Substitutions in a nanobody against a streptococcal acetyltransferase

The target is a GNAT family acetyltransferase from Streptococcus, or possibly one domain of it: MAITGIEQADILEIDKQVRLRRYDGQHDFSFEWHQDLELVWLIDGDQERYSLDLLNRMYDYLSKNGECYFIEIFEDNQFIPIGDVTLFADDFAIAIGDKRYWKKGIGTKVLQRMIERAREVGLEEIPVEEIYDWNTGPRKLFEKCGFEAVEKTKKGWSYKMIL

The starting binder is a nanobody (VHH) of 123 residues: QVQLVESGGGLVQAGGSLRLSCAASGSFFFTVRSGWYRQAPGKERELVAAISNDGSTNYADSVKGRFTISRDNAKNTVYLQMNSLKPEDTAVYYCNFKVKQSFYKSVNKEDYWGKGTPVTVSS

Backbone model:
Amino acid sequence: MAITGIEQADILEIDKQVRLRRYDGQHDFSFEWHQDLELVWLIDGDQERYSLDLLNRMYDYLSKNGECYFIEIFEDNQFIPIGDVTLFADDFAIAIGDKRYWKKGIGTKVLQRMIERAREVGLEEIPVEEIYDWNTGPRKLFEKCGFEAVEKTKKGWSYKMIL
Amino acid sequence: QVQLVESGGGLVQAGGSLRLSCAASGSFFFTVRSGWYRQAPGKERELVAAISNDGSTNYADSVKGRFTISRDNAKNTVYLQMNSLKPEDTAVYYCNFKVKQSFYKSVNKEDYWGKGTPVTVSS
């Protein structure tokens, strides 16, 4: 379900080094992230690399049904994309595809900004359908930011944050 | 719900050919992998051939060079071309689709199975 009637922002500011930029239809640079079996395992729980067709269909879905942003880092006098984040009315997803930027606090900054965005658009909660048991980084990140486990799922737990 | 319909089985003489089809219908967003398994009486179900979304294929050693898997993504259909059939290929053949029900990045993928199509290869 699309976020009701509210226009997605073009840029969500975080700080001088990190921002979120509205998906603009161009995602070819993310293809290499989705060739990485470690990332695919963390995102999908399998080792099926993305074809270009799957990648195109994924971003088409994300942008039509939620607020999809690329996570960008200021580097070499320009912002470069390193991952994406999508807010849906009924789910939330974040992935940092560029491993150079893992474990540098960027996920926390992004999640905190998206919590603020969810309030701005009038959501009463942010649900997360499943965080896998083995995916401890995202689990700790979400818990630190105020998300709580709700229900056991087949491979992990659902989470939500009341806004 | 996803529904799978196999077709193309039957009785064939050794050395002959058959082409199996399996069409997926119902509500889902993307096929991650599809393929064929078979089960002979008194034996465990075994992989015959699979094709992943990136086009890569996986074949059981016993069918390499004789069977070819292919697909038509627009029709959500997977095919198995079975050539040079042998009596030991006699089994019920089941199609399998592993699908994403949505494109949320943390969403489960699910396996669906056809009801099976018998193949009998006479000597």

The site on the target combines a helical surface bearing Leu54, Arg57, Met58 and Tyr61 with many acidic residues, including Asp44, Asp46, Glu48, Asp84, Asp91 and Glu129. The starting nanobody meets the helix with phenylalanines from its CDR1 and CDR3 loops, pairs basic side chains with several of the acids, and hydrogen-bonds through CDR2 to the target loop from Glu48 to Ser51.

Nothing here is measured: the structures are computed, and every effect on binding is judged from how a structure prediction model rates the interface. Numbering runs sequentially along each chain and follows no antibody scheme. All substitutions are in the binder, and each round is compared with the parent sequence, the best design up to that point.

1. What follows from combining p.Val32Leu in CDR1 with p.Tyr104Lys and p.Lys105Arg in CDR3? Prediction: Modelled affinity is much higher, and this becomes the parent sequence. Lys104 keeps the tyrosine's packing against target Tyr61 and Phe88, and replaces its hydrogen bond to Asp90 with salt bridges to Asp90, Asp91 and Glu129. Arg105 retains the contacts with target Asp84 and Met58, adds packing on Ile43, and hydrogen-bonds to His34 and Tyr59, as a broad guanidinium group is well able to do. Leu32 only grazes target Glu48, where valine packs, and binder Lys100 loses its bridge to target Asp44. The new CDR3 contacts plausibly explain the gain, but no substitution is isolated.

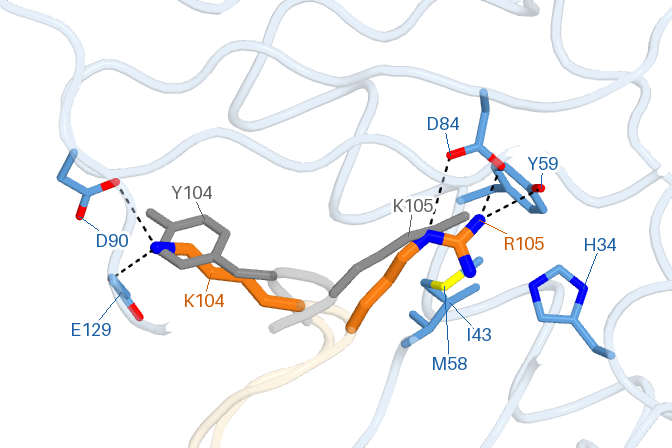
The substitutions p.Lys105Arg and p.Tyr104Lys, with old side chains in gray, new ones in orange, and target His34, Ile43, Met58, Tyr59, Asp84, Asp90 and Glu129 in blue. Throughout, dashed lines are the polar contacts of just the one model drawn; the text goes by what most predictions agree on, which may be fewer bonds.

2. How does p.Val107Arg in CDR3 fare? Prediction: It is predicted to be tolerated, with no real gain, so the parent sequence stays. Valine brushes target Glu129, whereas arginine packs against it and forms a salt bridge. Binder Lys104 already pairs with that glutamate, which may leave little for another positive charge to add.

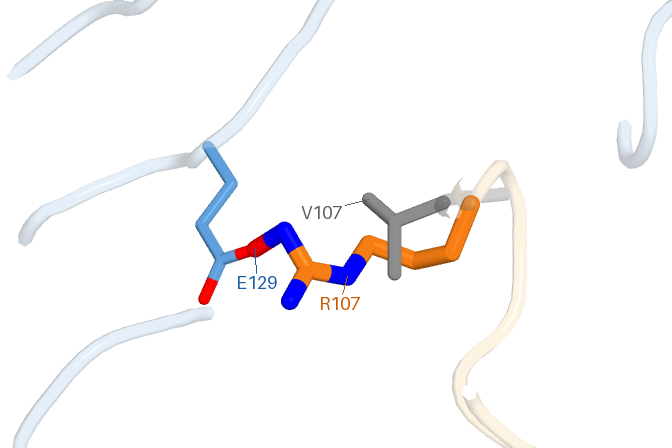
The substitution p.Val107Arg beside target Glu129.

3. What is the joint effect of p.Lys98Arg, p.Ser102Gly and p.Arg105Leu in CDR3? Prediction: The variant is a far poorer predicted binder and is dropped. Arg98 preserves the salt bridge to target Asp46, and Gly102 gives up only a faint contact with target Tyr61. Leu105 cannot reproduce arginine's polar bonds to target Asp84, His34 and Tyr59, and makes only glancing contacts. Binder Lys104 also comes off target Tyr61. Losing Arg105 seems the likeliest cause, although the other substitutions may contribute.

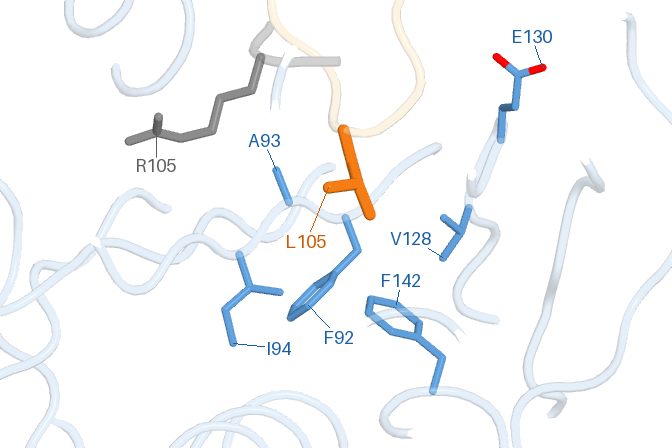
The substitution p.Arg105Leu, with the old binder laid onto the new pose, among target Phe92, Ala93, Ile94, Val128, Glu130 and Phe142.

4. What does p.Ser106Gly do in CDR3? Prediction: It is predicted to be advantageous and joins the parent sequence. Serine lightly touches target Glu130 and Tyr132, while glycine makes a backbone hydrogen bond to target Asp44. With no side chain and more backbone freedom, glycine may let the loop settle closer. The gain comes even though binder Phe103 leaves target Leu54 and binder Lys104 loses its bridge to target Asp90.

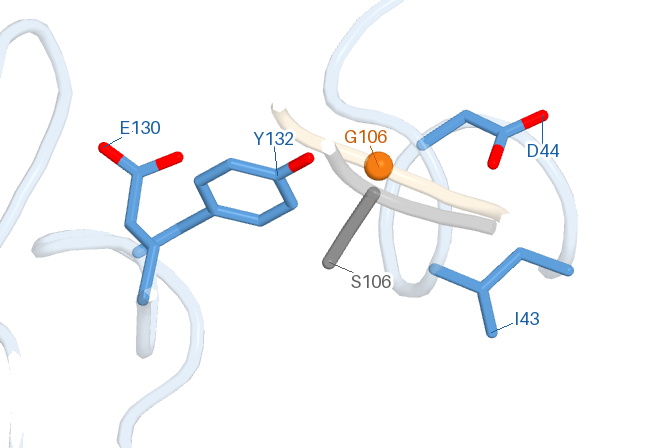
The substitution p.Ser106Gly with target Ile43, Asp44, Glu130 and Tyr132.

5. How does the interface respond to p.Phe103Arg in CDR3? Prediction: Computed affinity is much lower, and Phe103 is kept. Phenylalanine lies against target Arg57 and Tyr61, but arginine keeps only Tyr61. Binder Arg105 also loses its hydrogen bonds to target His34 and Tyr59, and salt bridges gained elsewhere do not compensate. Acidic as the site is overall, the spot beside target Arg57 probably suits a neutral ring better than a like charge.

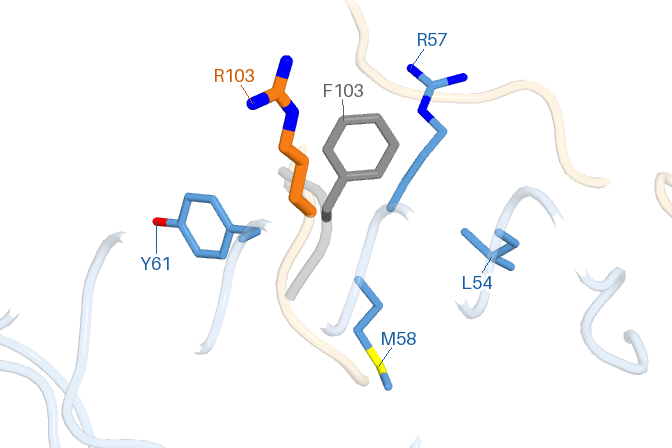
The substitution p.Phe103Arg with target Leu54, Arg57, Met58 and Tyr61.

6. What comes of p.Leu32Gly in CDR1? Prediction: The variant is far less likely to bind, by the model, and is set aside. Leu32 only skims target Asp46, Glu48 and Leu54, yet with glycine the nanobody cannot be placed reliably. Such light contacts do not explain the result. A side chain here may help hold CDR1 in shape.

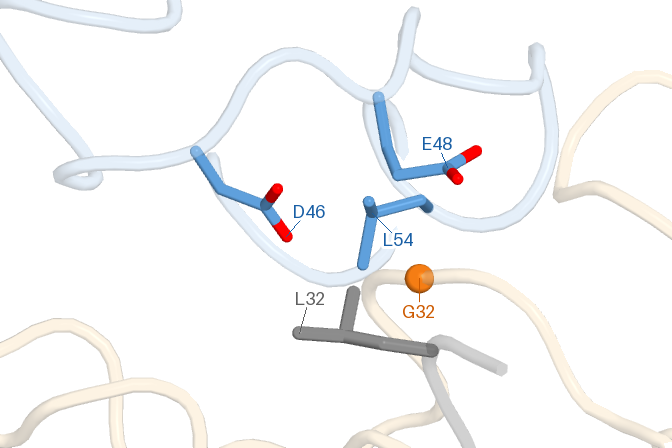
The substitution p.Leu32Gly with target Asp46, Glu48 and Leu54.

7. What happens when p.Asp54Pro in CDR2 accompanies p.Arg105Ala in CDR3? Prediction: The computed effect is strongly negative, and neither is kept. The model finds no dependable arrangement for the complex. Alanine lacks the reach and charge with which Arg105 engages target Asp84, His34 and Tyr59. Binder Asp54 has little contact with target Arg49 and Ser51, but proline could distort its loop. The result echoes round 3, again without separating Arg105 from the other changes.

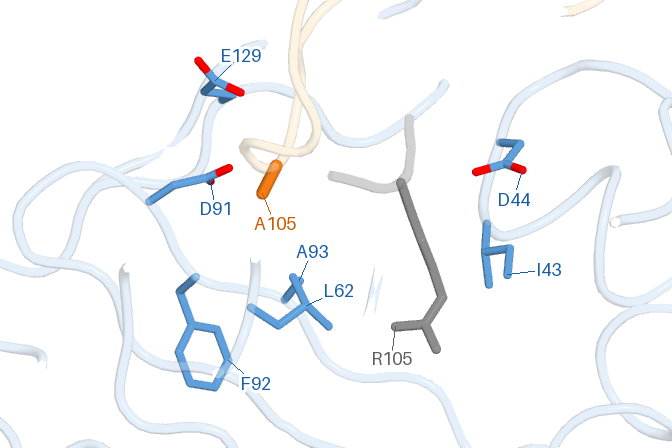
The substitution p.Arg105Ala, with the variant laid onto the earlier design's pose, among target Ile43, Asp44, Leu62, Asp91, Phe92, Ala93 and Glu129.

8. How do p.Phe29Leu and p.Phe30Tyr in CDR1 fare together with p.Gln101Glu in CDR3? Prediction: Expected affinity is about the same, so the parent sequence stands. Tyr30 keeps the ring's packing on target Leu54 and Arg57 and adds hydrogen bonds to Ser51 and Asp53. Binder positions 29 and 101 have no lasting contact before or after. Elsewhere, binder Phe103 regains target Leu54, while binder Arg105 loses its bond to target Tyr59, so gains and losses may cancel.

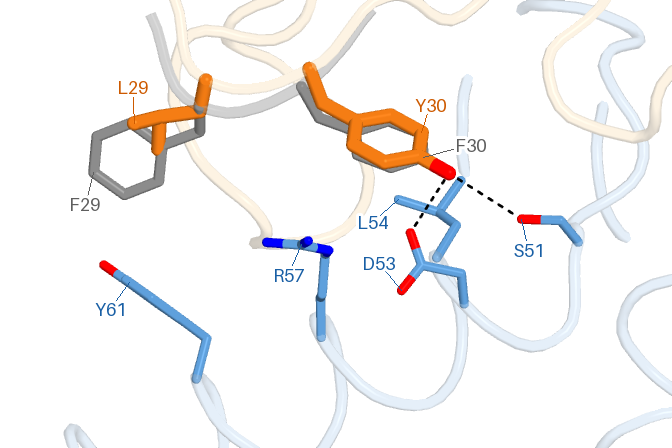
The substitutions p.Phe30Tyr and p.Phe29Leu with target Ser51, Asp53, Leu54, Arg57 and Tyr61.

9. What does p.Phe30Tyr do alone? Prediction: The modelled effect is neutral, and the parent sequence is unchanged. Tyrosine again packs as phenylalanine does and hydrogen-bonds to target Ser51 and Asp53, while binder Val107 comes to rest on target Tyr132. Surface hydrogen bonds replace bonds to water, which may be why these bring little net benefit.

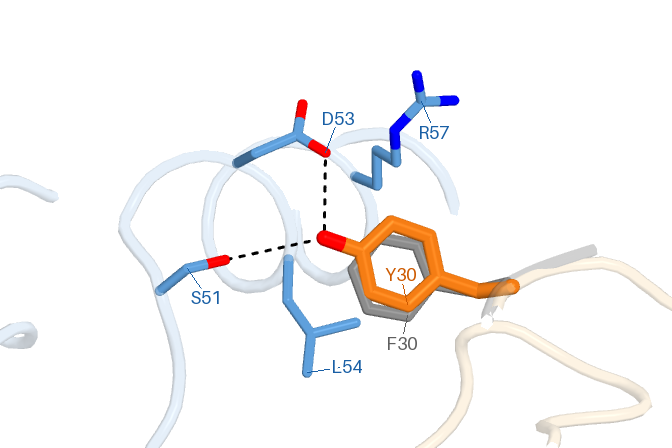
The substitution p.Phe30Tyr with target Ser51, Asp53, Leu54 and Arg57.

10. What is the effect of p.Arg33Glu in CDR1? Prediction: It is predicted to be severely damaging, and Arg33 stays. Arginine packs and forms a salt bridge with target Glu48, whereas glutamate holds no stable contact and probably repels that acid. The nanobody shifts, so that its Phe30 leaves target Leu54 and Arg57 and its Ser52 loses a hydrogen bond to target Glu48. Binder Lys109 picks up Glu48 without rescuing the design.

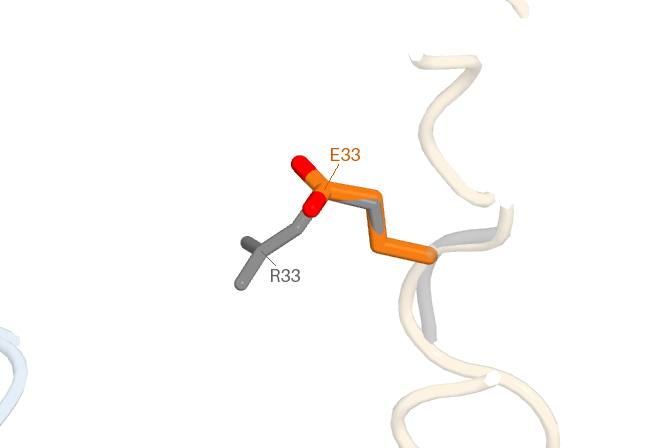
The substitution p.Arg33Glu, with the old binder laid onto the new pose and no target residue near enough to draw.

11. How does p.Lys104Leu in CDR3 compare with the parent sequence? Prediction: It gives a much poorer predicted binder and is not retained. Leucine packs on target Tyr61 and Phe88 as lysine does, but cannot form the salt bridges to Asp91 and Glu129. The links from binder Arg105 to target Tyr59 and from binder Lys109 to target Asp46 also lapse. Together with round 1, this suggests that the position needs positive charge as well as packing.

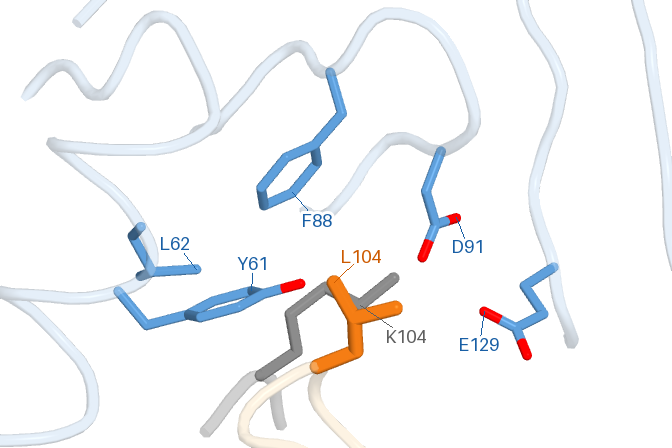
The substitution p.Lys104Leu with target Tyr61, Leu62, Phe88, Asp91 and Glu129.

12. What follows from p.Leu32Ile in CDR1? Prediction: The variant is about as likely to bind, by the model, and Leu32 remains. Isoleucine packs against target Glu48, which leucine only grazes, and binder Lys109 trades its hydrogen bond to the backbone of target Asp44 for a salt bridge. Set beside round 6, this suggests that aliphatic bulk matters more here than its exact branching.

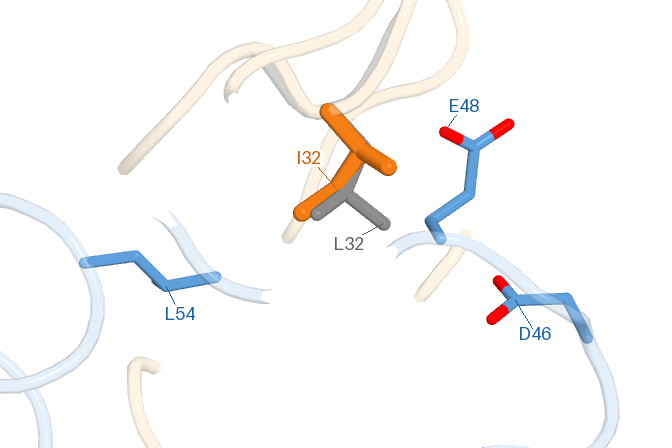
The substitution p.Leu32Ile with target Asp46, Glu48 and Leu54.

13. What results from p.Phe30Gly in CDR1 with p.Ser102Ile and p.Phe103Tyr in CDR3? Prediction: Modelled affinity is far lower, and the set is discarded. No trustworthy pose emerges, so only the old contacts offer clues. Glycine removes the ring that covers target Leu54 and Arg57, isoleucine adds bulk near target Tyr61, and tyrosine puts a hydroxyl on a ring lying against target Arg57 and Tyr61. Any of these could disturb the fit to the helix.

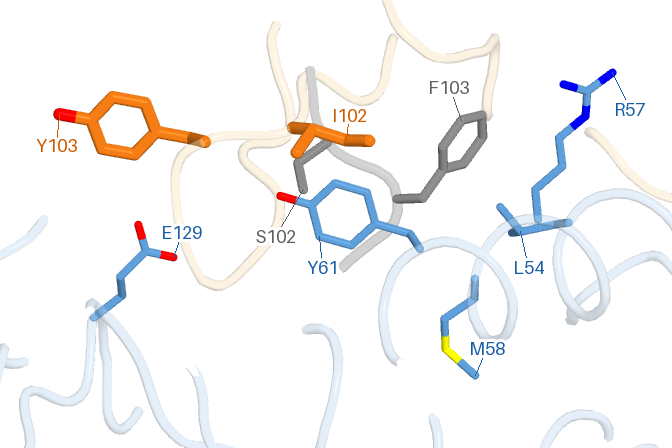
The substitutions p.Phe103Tyr and p.Ser102Ile, with the variant laid onto the earlier design's pose, among target Leu54, Arg57, Met58, Tyr61 and Glu129.

14. What does p.Ser102Thr do in CDR3? Prediction: It is predicted to be tolerated without benefit, so Ser102 is kept. Both small hydroxyl side chains merely brush target Tyr61, and the extra methyl group appears to matter little. Binder Asp54 gains packing on target Arg49, with no evident effect.

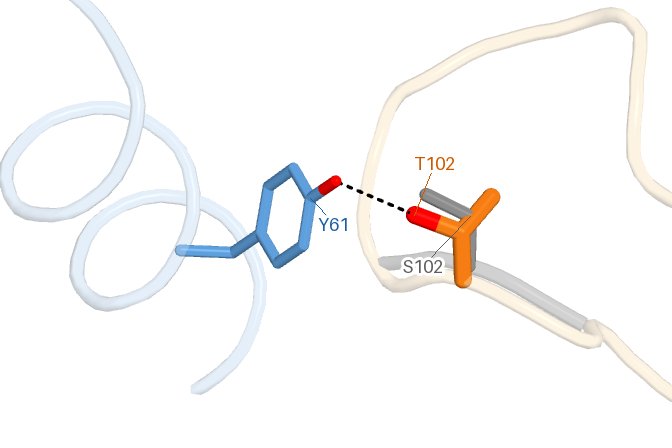
The substitution p.Ser102Thr beside target Tyr61.

15. How does CDR1 respond to p.Phe28Ile paired with p.Phe30Tyr? Prediction: The variant is a better predicted binder and becomes the parent sequence. Tyr30 keeps the packing on target Leu54 and Arg57 and adds a hydrogen bond to Asp53. Binder Asp54 and Phe103 gain packing on target Ser51 and Leu54, respectively, while binder Arg105 loses its bond to target Tyr59. Since p.Phe30Tyr alone is neutral in round 9, the gain appears to need Ile28, by itself or with the tyrosine. Neither residue at position 28 touches the target steadily, so the effect may work through loop shape.

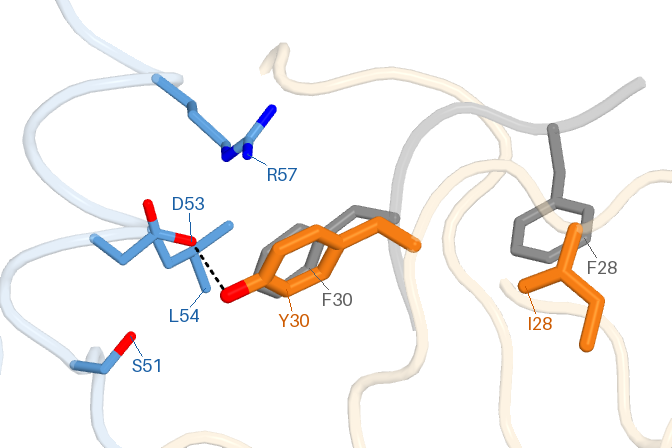
The substitutions p.Phe30Tyr and p.Phe28Ile with target Ser51, Asp53, Leu54 and Arg57.

16. What comes of p.Phe29Leu in CDR1? Prediction: The computed effect is negative, and Phe29 stays. Neither side chain makes a persistent target contact, so direct contacts do not explain this. Binder Lys100 loses its packing on target Leu54 while binder Lys109 engages target Asp44 more fully, hinting at an indirect rearrangement. The same substitution is part of a neutral set in round 8, so its cost may depend on the surrounding sequence.

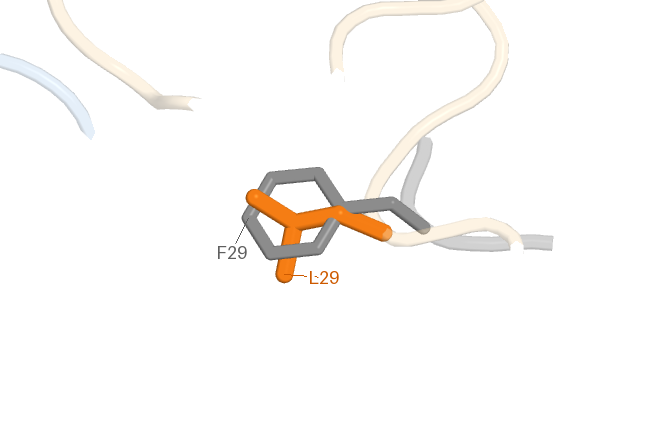
The substitution p.Phe29Leu, with no target residue near enough to draw.

The best design overall comes from round 15 and carries p.Phe28Ile, p.Phe30Tyr, p.Val32Leu, p.Tyr104Lys, p.Lys105Arg and p.Ser106Gly. It is a far better predicted binder than the starting nanobody, and its interface is modelled with confidence.

Its sequence is: QVQLVESGGGLVQAGGSLRLSCAASGSIFYTLRSGWYRQAPGKERELVAAISNDGSTNYADSVKGRFTISRDNAKNTVYLQMNSLKPEDTAVYYCNFKVKQSFKRGVNKEDYWGKGTPVTVSS

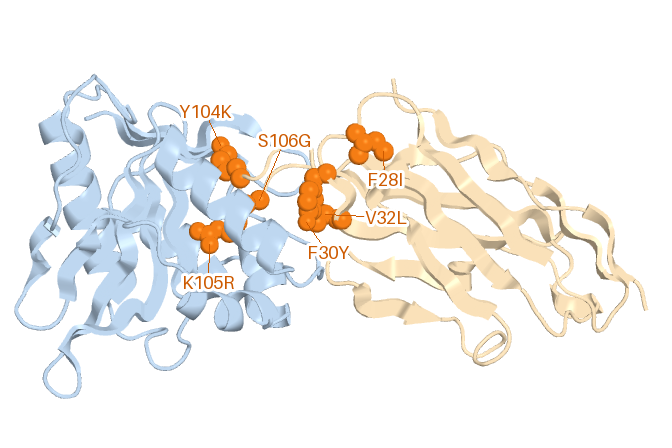
The whole final complex, with the target in pale blue, the binder in pale orange, and side chains that differ from the start as orange spheres.

The predictions favor a binder that brings positive charge to particular target acids. Binder Arg33 pairs with target Glu48, Lys104 with Asp91 and Glu129, Arg105 with Asp84, and Lys109 with Asp46. Arg105 also hydrogen-bonds to target His34 and packs on Ile43 and Met58. Glycine is favored at binder position 106, where the final design's backbone bonds to target Asp44 and Tyr132, while binder Ser52 and Asn53 supply polar contacts to the target loop from Glu48 to Ser51.

Against the target helix bearing Leu54, Arg57 and Tyr61, the predictions favor aromatic rings: phenylalanine or tyrosine at binder position 30 and phenylalanine at 103. They also favor some CDR1 residues that touch the target little or not at all, namely leucine or isoleucine at 32, and Ile28 alongside Phe29 and Tyr30.

They weigh against an acid at binder position 33, arginine at 103, leucine at 104 and glycine at 32. Replacing Arg105 with a nonpolar residue or removing the ring at 30 also looks unfavorable, though both are seen only in combination. An added salt bridge or hydrogen bond, as with binder Arg107 or Tyr30 alone, does not necessarily raise predicted affinity.